The target was the chemotaxis phosphatase CheX-like domain-containing protein from Ferrimicrobium.

Target sequence: MQMTQWSSALLDGIHSLEGGILPSLVGEPEIHDEGIPANLPGAWVGLVGDRLSLQLGLVAEFVTLELLTANMIGKRDNLTDLEITDAIAEVVNVIGGVAKRMVIEADPSLRSGLPMFLFGRLRVPTGTTSEVFRLSTALGELHLVSISDSSDEL

Starting minibinder: KYVRIVVKSDDGPSLYVDLPLDEDETESVEQIFKDAGAPIKNPDFPDEILEITTDDDGNIYLREYYNGKLLLLVEYPA

This is the structural model for those sequences.
Amino acid sequence: MQMTQWSSALLDGIHSLEGGILPSLVGEPEIHDEGIPANLPGAWVGLVGDRLSLQLGLVAEFVTLELLTANMIGKRDNLTDLEITDAIAEVVNVIGGVAKRMVIEADPSLRSGLPMFLFGRLRVPTGTTSEVFRLSTALGELHLVSISDSSDEL
Amino acid sequence: KYVRIVVKSDDGPSLYVDLPLDEDETESVEQIFKDAGAPIKNPDFPDEILEITTDDDGNIYLREYYNGKLLLLVEYPA
């Protein structure tokens, strides 16, 4: 598996957010670049600077996203789609912010884009490198997906 | 069935666009983008461009470019 400049930052970000905005993990994250979960909904945020770029997604079965949202806002039922999509967008934005902070010395121009929640089928663009961090939790599996420009590989 | 695009603003509530995924709505989505002057530019991130297109079979494609680099491609099959 090819590691990117983002790999360590994202792993450190996951561990720093575990038990807070992210649920506690059951075991360690599984990291791979095969078996991209193309059909899972979730939220996406871009990070872009002069030297580095990343599209970061947090995707899972929708019921897992509902459970995560319920825990975040303290509401046990009657969650609206807007509450869920906004909550997951905030989670991915927070993870992106932590990762950005960990690599900011490599590219001080990094800025975050607008978060999006998407239901469609993910296609990995030509010329990019992808990684998946599979996070096992009591709420279900969460997948943190990173897509970066292949020219950013070490 | 729909795709939701959430555009988060710095100072206010998130804005979103629900795009229907059935065949009749596919042509309407392309016209909405043409009327709005697609591609959509993010004023807080001028290097970010969101593009939505439809192929001849009715599949919808969402593309996001950063500095001219395509980093996200999502397909909504007909």

All structures and binding changes described here were computed by a model, and none was measured.

## Variant 1: E48S

The swap E48S left predicted binding about the same. In the binder's fourth strand, the glutamate had only grazed target G113 and L114, and serine made no consistent contact. Other contacts came and went without net benefit, so the starting sequence remained the working design.

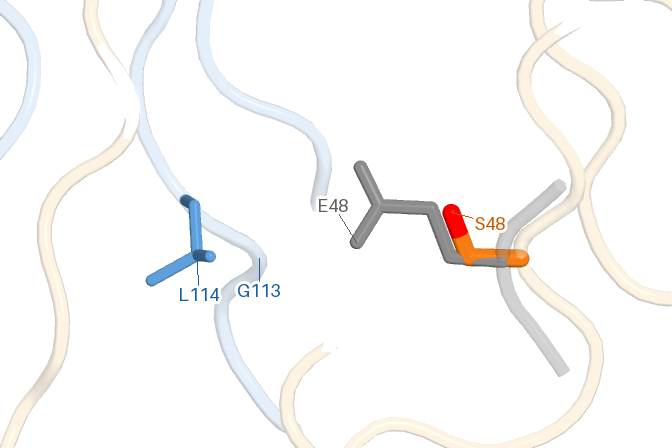
E48S beside target G113 and L114, with the old side chain in gray, the new one in orange and target residues in blue. These views use one predicted model apiece and draw its polar contacts as dashes; a bond that most other predictions lack is treated as absent in the text.

## Variant 2: V7N

The predicted effect of V7N, in the binder's first strand, was neutral. Valine and asparagine both rested against target L114, suggesting that this contact could tolerate a small polar side chain. Valine stayed.

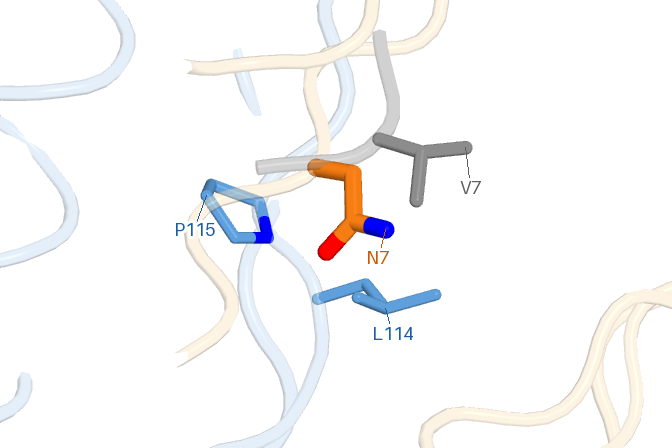
V7N with target L114 and P115.

## Variant 3: Y66W

With Y66W, computed binding held level. The tyrosine in the binder's fifth strand lay against target V48, while tryptophan also reached G46 and G113. Touching more of the target brought no evident advantage, and the swap was dropped.

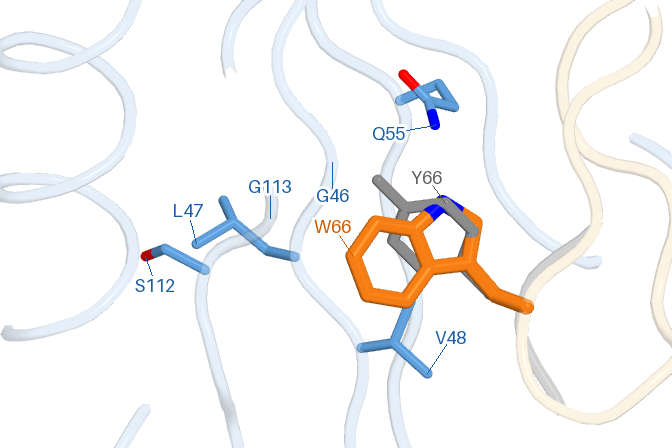
Y66W among target G46, V48, Q55 and G113.

## Variant 4: V3M

V3M made little difference to predicted binding. This first-strand position lost its contact with target L118, while binder V6 and K8 gained backbone hydrogen bonds to target F117 and P115, respectively. The loss and gains may have offset each other. The working design kept V3.

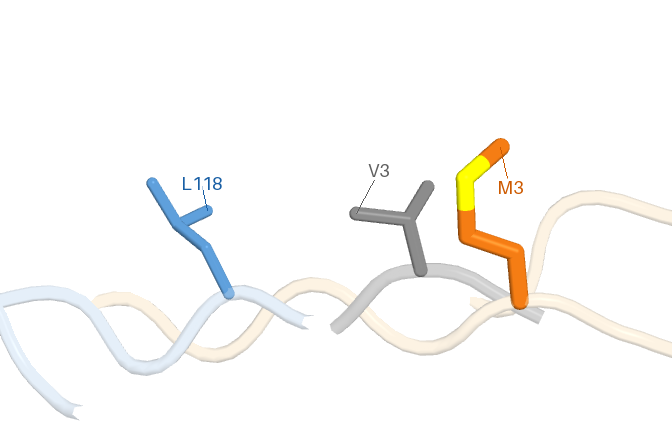
V3M next to target L118.

## Variant 5: V74I

Predicted binding was stronger with V74I. In the binder's sixth strand, valine had touched target G120, whereas isoleucine also reached L118, R121 and L122. Binder V7 picked up target M116 as well. Isoleucine retains the branching that suits a strand, and its extra carbon probably filled space between the target leucines. The swap entered the working design.

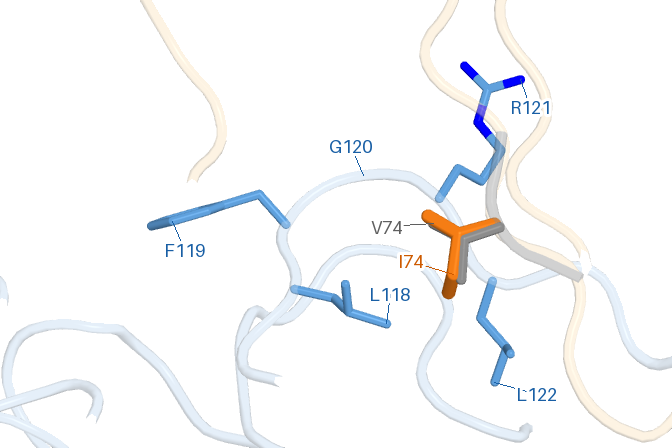
V74I against the target stretch from L118 to L122.

## Variant 6: S9A

S9A was a comparable predicted binder and was not kept. The binder's loop serine had scarcely met target L114, and alanine had no lasting contact. Binder V3 and V7 lost touch with target F119 and M116, respectively, at no apparent cost.

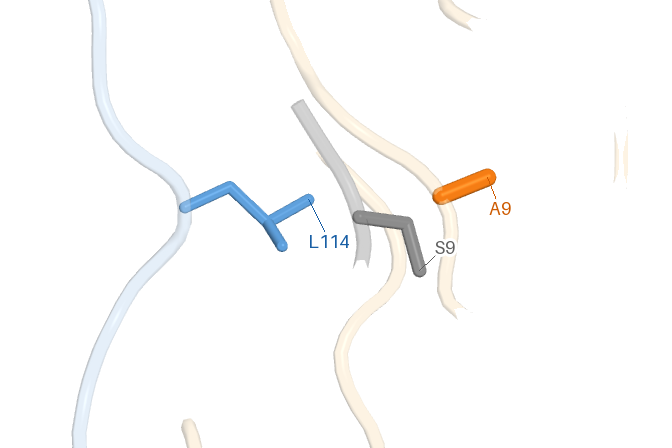
S9A near target L114.

## Variant 7: S9W

A much larger residue at the same site, S9W, also left computed binding essentially unchanged. Tryptophan found no stable partner on the target. Together with the alanine result, this suggested that binder position 9 lay outside the useful interface, and serine was retained.

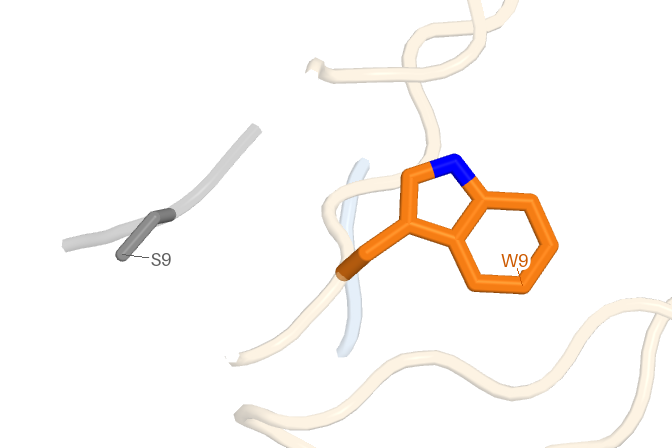
S9W, with the old binder laid onto the new pose and no target residue near enough to draw.

## Variant 8: I74S

Computed binding went down with I74S. Isoleucine had linked the binder's sixth strand to target L118, G120, R121 and L122, but the serine variant could not be placed reliably, leaving its contacts unknown. A small polar group was presumably a poor substitute between the leucines, consistent with the earlier preference for isoleucine over valine. I74 stayed.

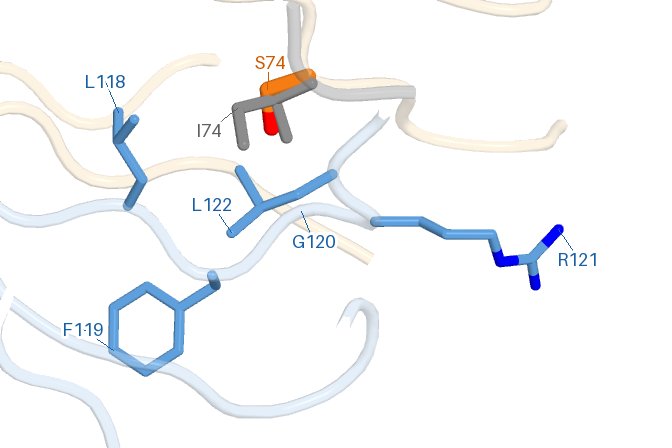
I74S with target residues L118 through L122.

## Variant 9: V6Y

V6Y gave a better predicted binder. The first-strand valine had only skimmed the target. Tyrosine settled against L82 and T85 on a target helix and against F117 and F119, with a backbone hydrogen bond to F117. Binder K8 also met target A89, and binder S14 hydrogen-bonded to target D86, although binder V3, V7 and L50 lost contacts. The larger ring plausibly bridged a gap that valine could not. The working design now carried V6Y/V74I.

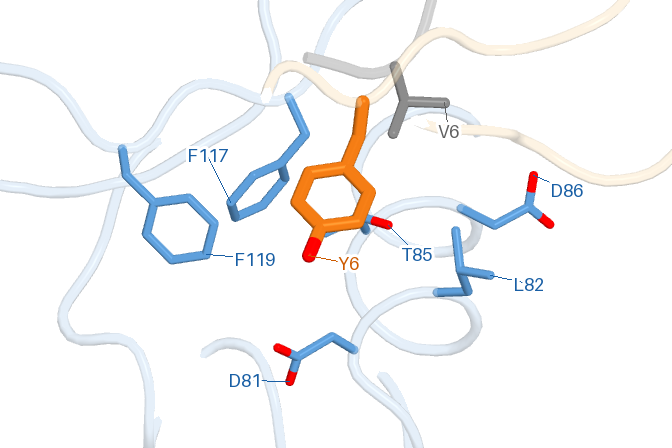
V6Y with target L82, T85, D86, F117 and F119.

## Variant 10: L73E

Predicted binding hardly moved with L73E. This sixth-strand residue kept its backbone hydrogen bond and contact with target R123, and glutamate added a salt bridge to it. The cost of taking water away from the charges may have cancelled their attraction. The swap was set aside.

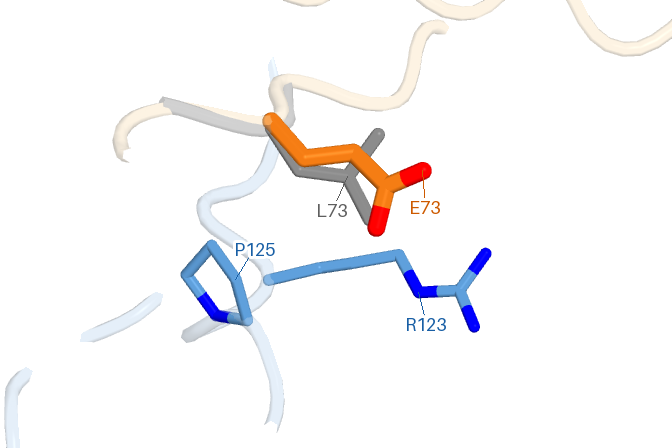
L73E alongside target R123 and P125.

## Variant 11: S14Q

S14Q had no appreciable predicted effect. The binder's loop serine had hydrogen-bonded to target D86, and glutamine did not hold that contact. Meanwhile binder Y76 came against target F119 and hydrogen-bonded to its backbone, perhaps compensating. Serine remained in the working design.

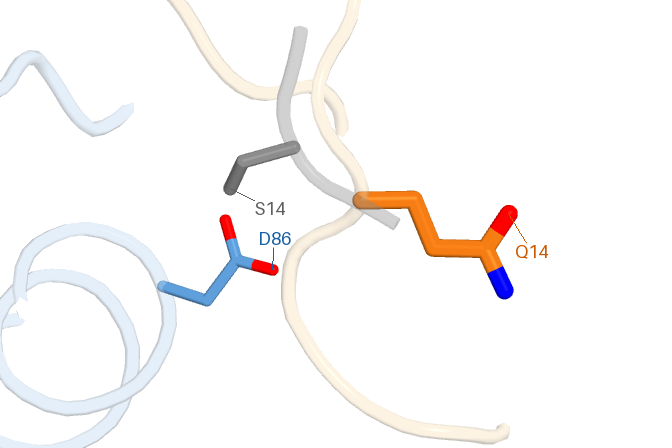
S14Q near target D86.

## Variant 12: Y76F

Predicted binding was weaker with Y76F, which removed a hydroxyl from the binder's sixth strand. Both rings lay against target G120, so the local contacts did not explain the result. The losses were elsewhere: binder Y6 left target F119, binder K8 left target A89, and binder S14 lost its hydrogen bond to target D86. The pose may have shifted. Tyrosine was kept.

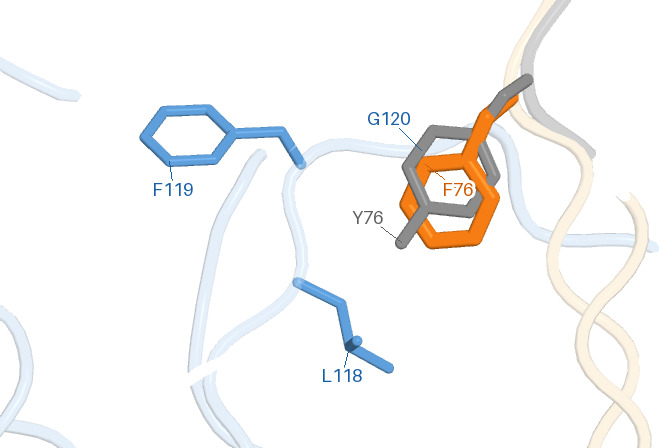
Y76F beside target L118, F119 and G120.

## Variant 13: K8P

Computed binding fell sharply with K8P, and the swap was rejected. The binder's loop lysine had touched target D86, A89 and P115, forming a salt bridge with D86 and a backbone hydrogen bond with P115. No dependable pose emerged for the variant. Proline lacks both the charge and a backbone NH, and it restricts the chain's shape, so any of these could have contributed.

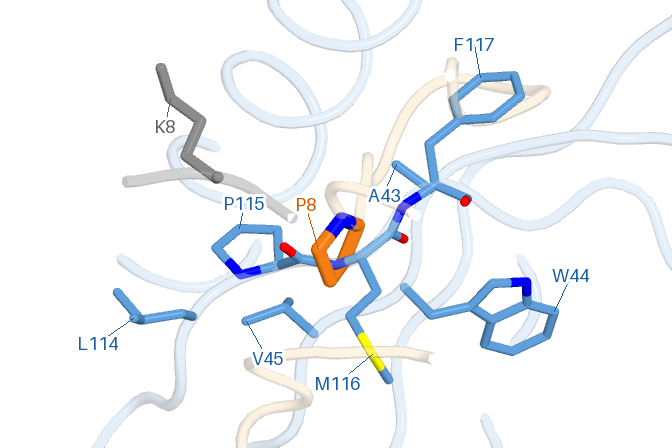
K8P laid onto the earlier design's pose, near target W44, V45 and L114 through F117.

## Variant 14: F45M

The predicted effect of F45M was negative. In this binder loop, methionine met the same target residues as phenylalanine, namely V48, R111, S112 and G113, and binder E75 even gained a salt bridge to target R121. The contacts alone did not account for the decline, though a rigid, flat ring may have covered this surface better than a flexible chain. F45 was retained.

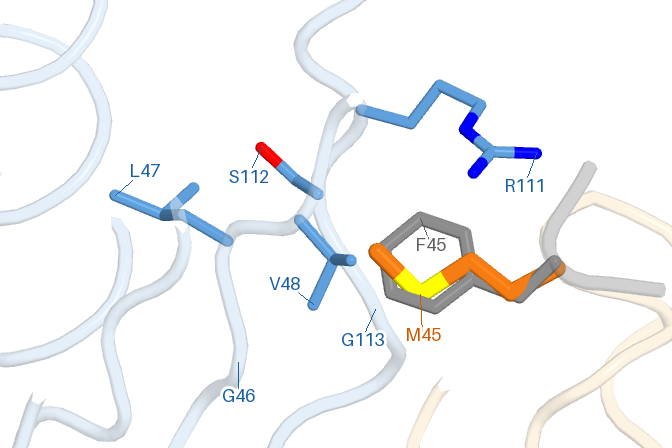
F45M facing target V48, R111, S112 and G113.

## Variant 15: P46F

P46F made predicted binding much stronger. Proline in the binder loop had merely brushed target R111, whereas phenylalanine covered V48, R111, S112 and G113. Neighbouring binder F45 gave up target V48 and R111 and moved onto L114, which binder V7 and V29 now also touched. Binder I5 lost target L118.

The gain probably reflected this wider rearrangement, with the new ring taking over one patch while F45 helped bury the target leucine. Removing proline may also have freed the loop. P46F joined the working design.

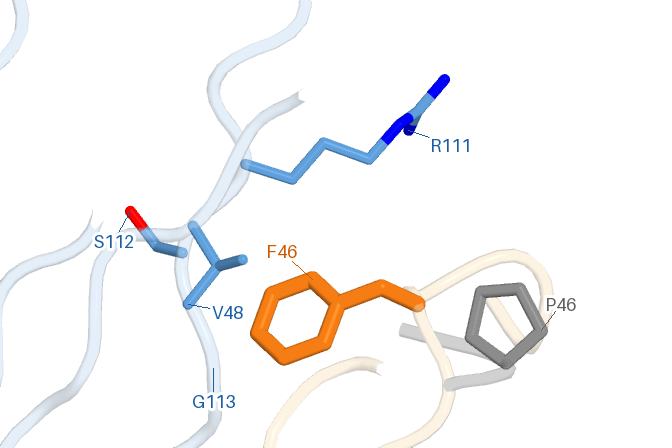
P46F with target V48, R111, S112 and G113.

## Variant 16: Y6V

The reversal Y6V produced a poorer predicted binder. By now the first-strand tyrosine lay along target T85, D86 and A89, hydrogen-bonding to T85 and the backbone of D86. Valine kept only the A89 contact and a backbone hydrogen bond to target P115, and new contacts from binder K69 and L71 did not make up the difference. Tyrosine was thus preferred in both backgrounds, probably for its reach to the target helix, and it stayed.

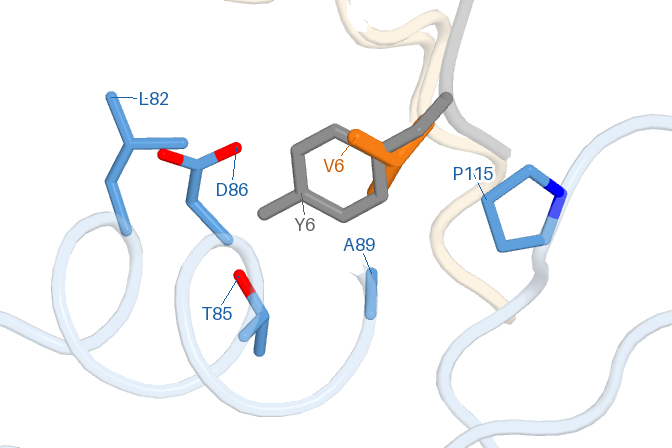
Y6V with target L82, T85, D86, A89 and P115.

## Variant 17: K69G

K69G had a strongly negative predicted effect and was discarded. The lysine in the binder's sixth strand had formed salt bridges with target D149 and D152, while the glycine variant's placement was too uncertain to read. Losing the charge beside this acidic patch was a likely cause, although glycine could also have loosened the strand.

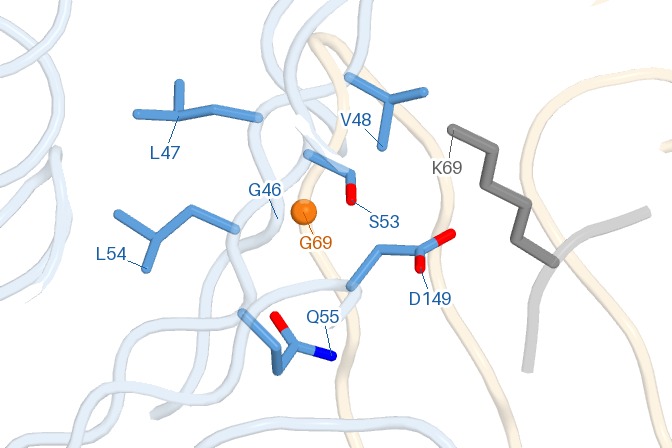
K69G laid onto the earlier design's pose, near target V48, S53, Q55 and D149.

## The resulting design

The best design carried V6Y/P46F/V74I. It was a far better predicted binder than the start, and its interface was modelled with confidence.

Final sequence: KYVRIYVKSDDGPSLYVDLPLDEDETESVEQIFKDAGAPIKNPDFFDEILEITTDDDGNIYLREYYNGKLLLLIEYPA

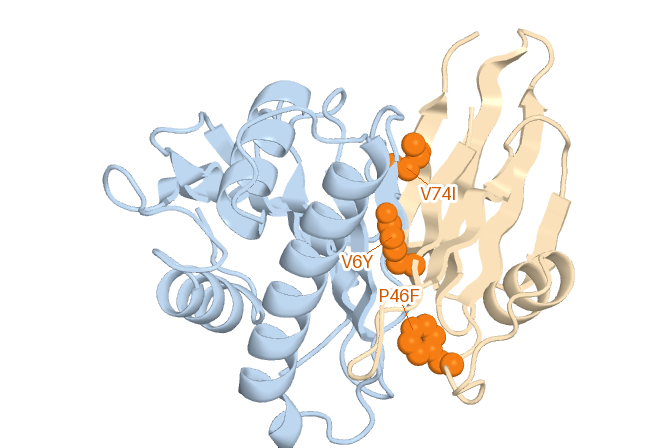
The final complex, with the target in pale blue, the binder in pale orange and the changed side chains as orange spheres.

## What this target wants

The predictions favored a binder whose backbone paired with the target in two places: binder R4 and Y6 with target F117 and P115, and binder L73 and E75 with target R123 and R121. On that framework, they favored tyrosine at binder position 6 to reach the helix around target T85, and isoleucine at 74 to meet target L118 and L122. Phenylalanines suited binder positions 45 and 46, covering target L114 and the patch formed by V48 and R111 to G113.

They also favored keeping binder K8 and K69 opposite target aspartates, along with binder Y76. The binder swaps to avoid were above all proline at 8 and glycine at 69, followed by valine at 6, methionine at 45, serine at 74 and phenylalanine at 76. Extra bulk at 9 or 66 and an added salt bridge at 73 offered no predicted gain.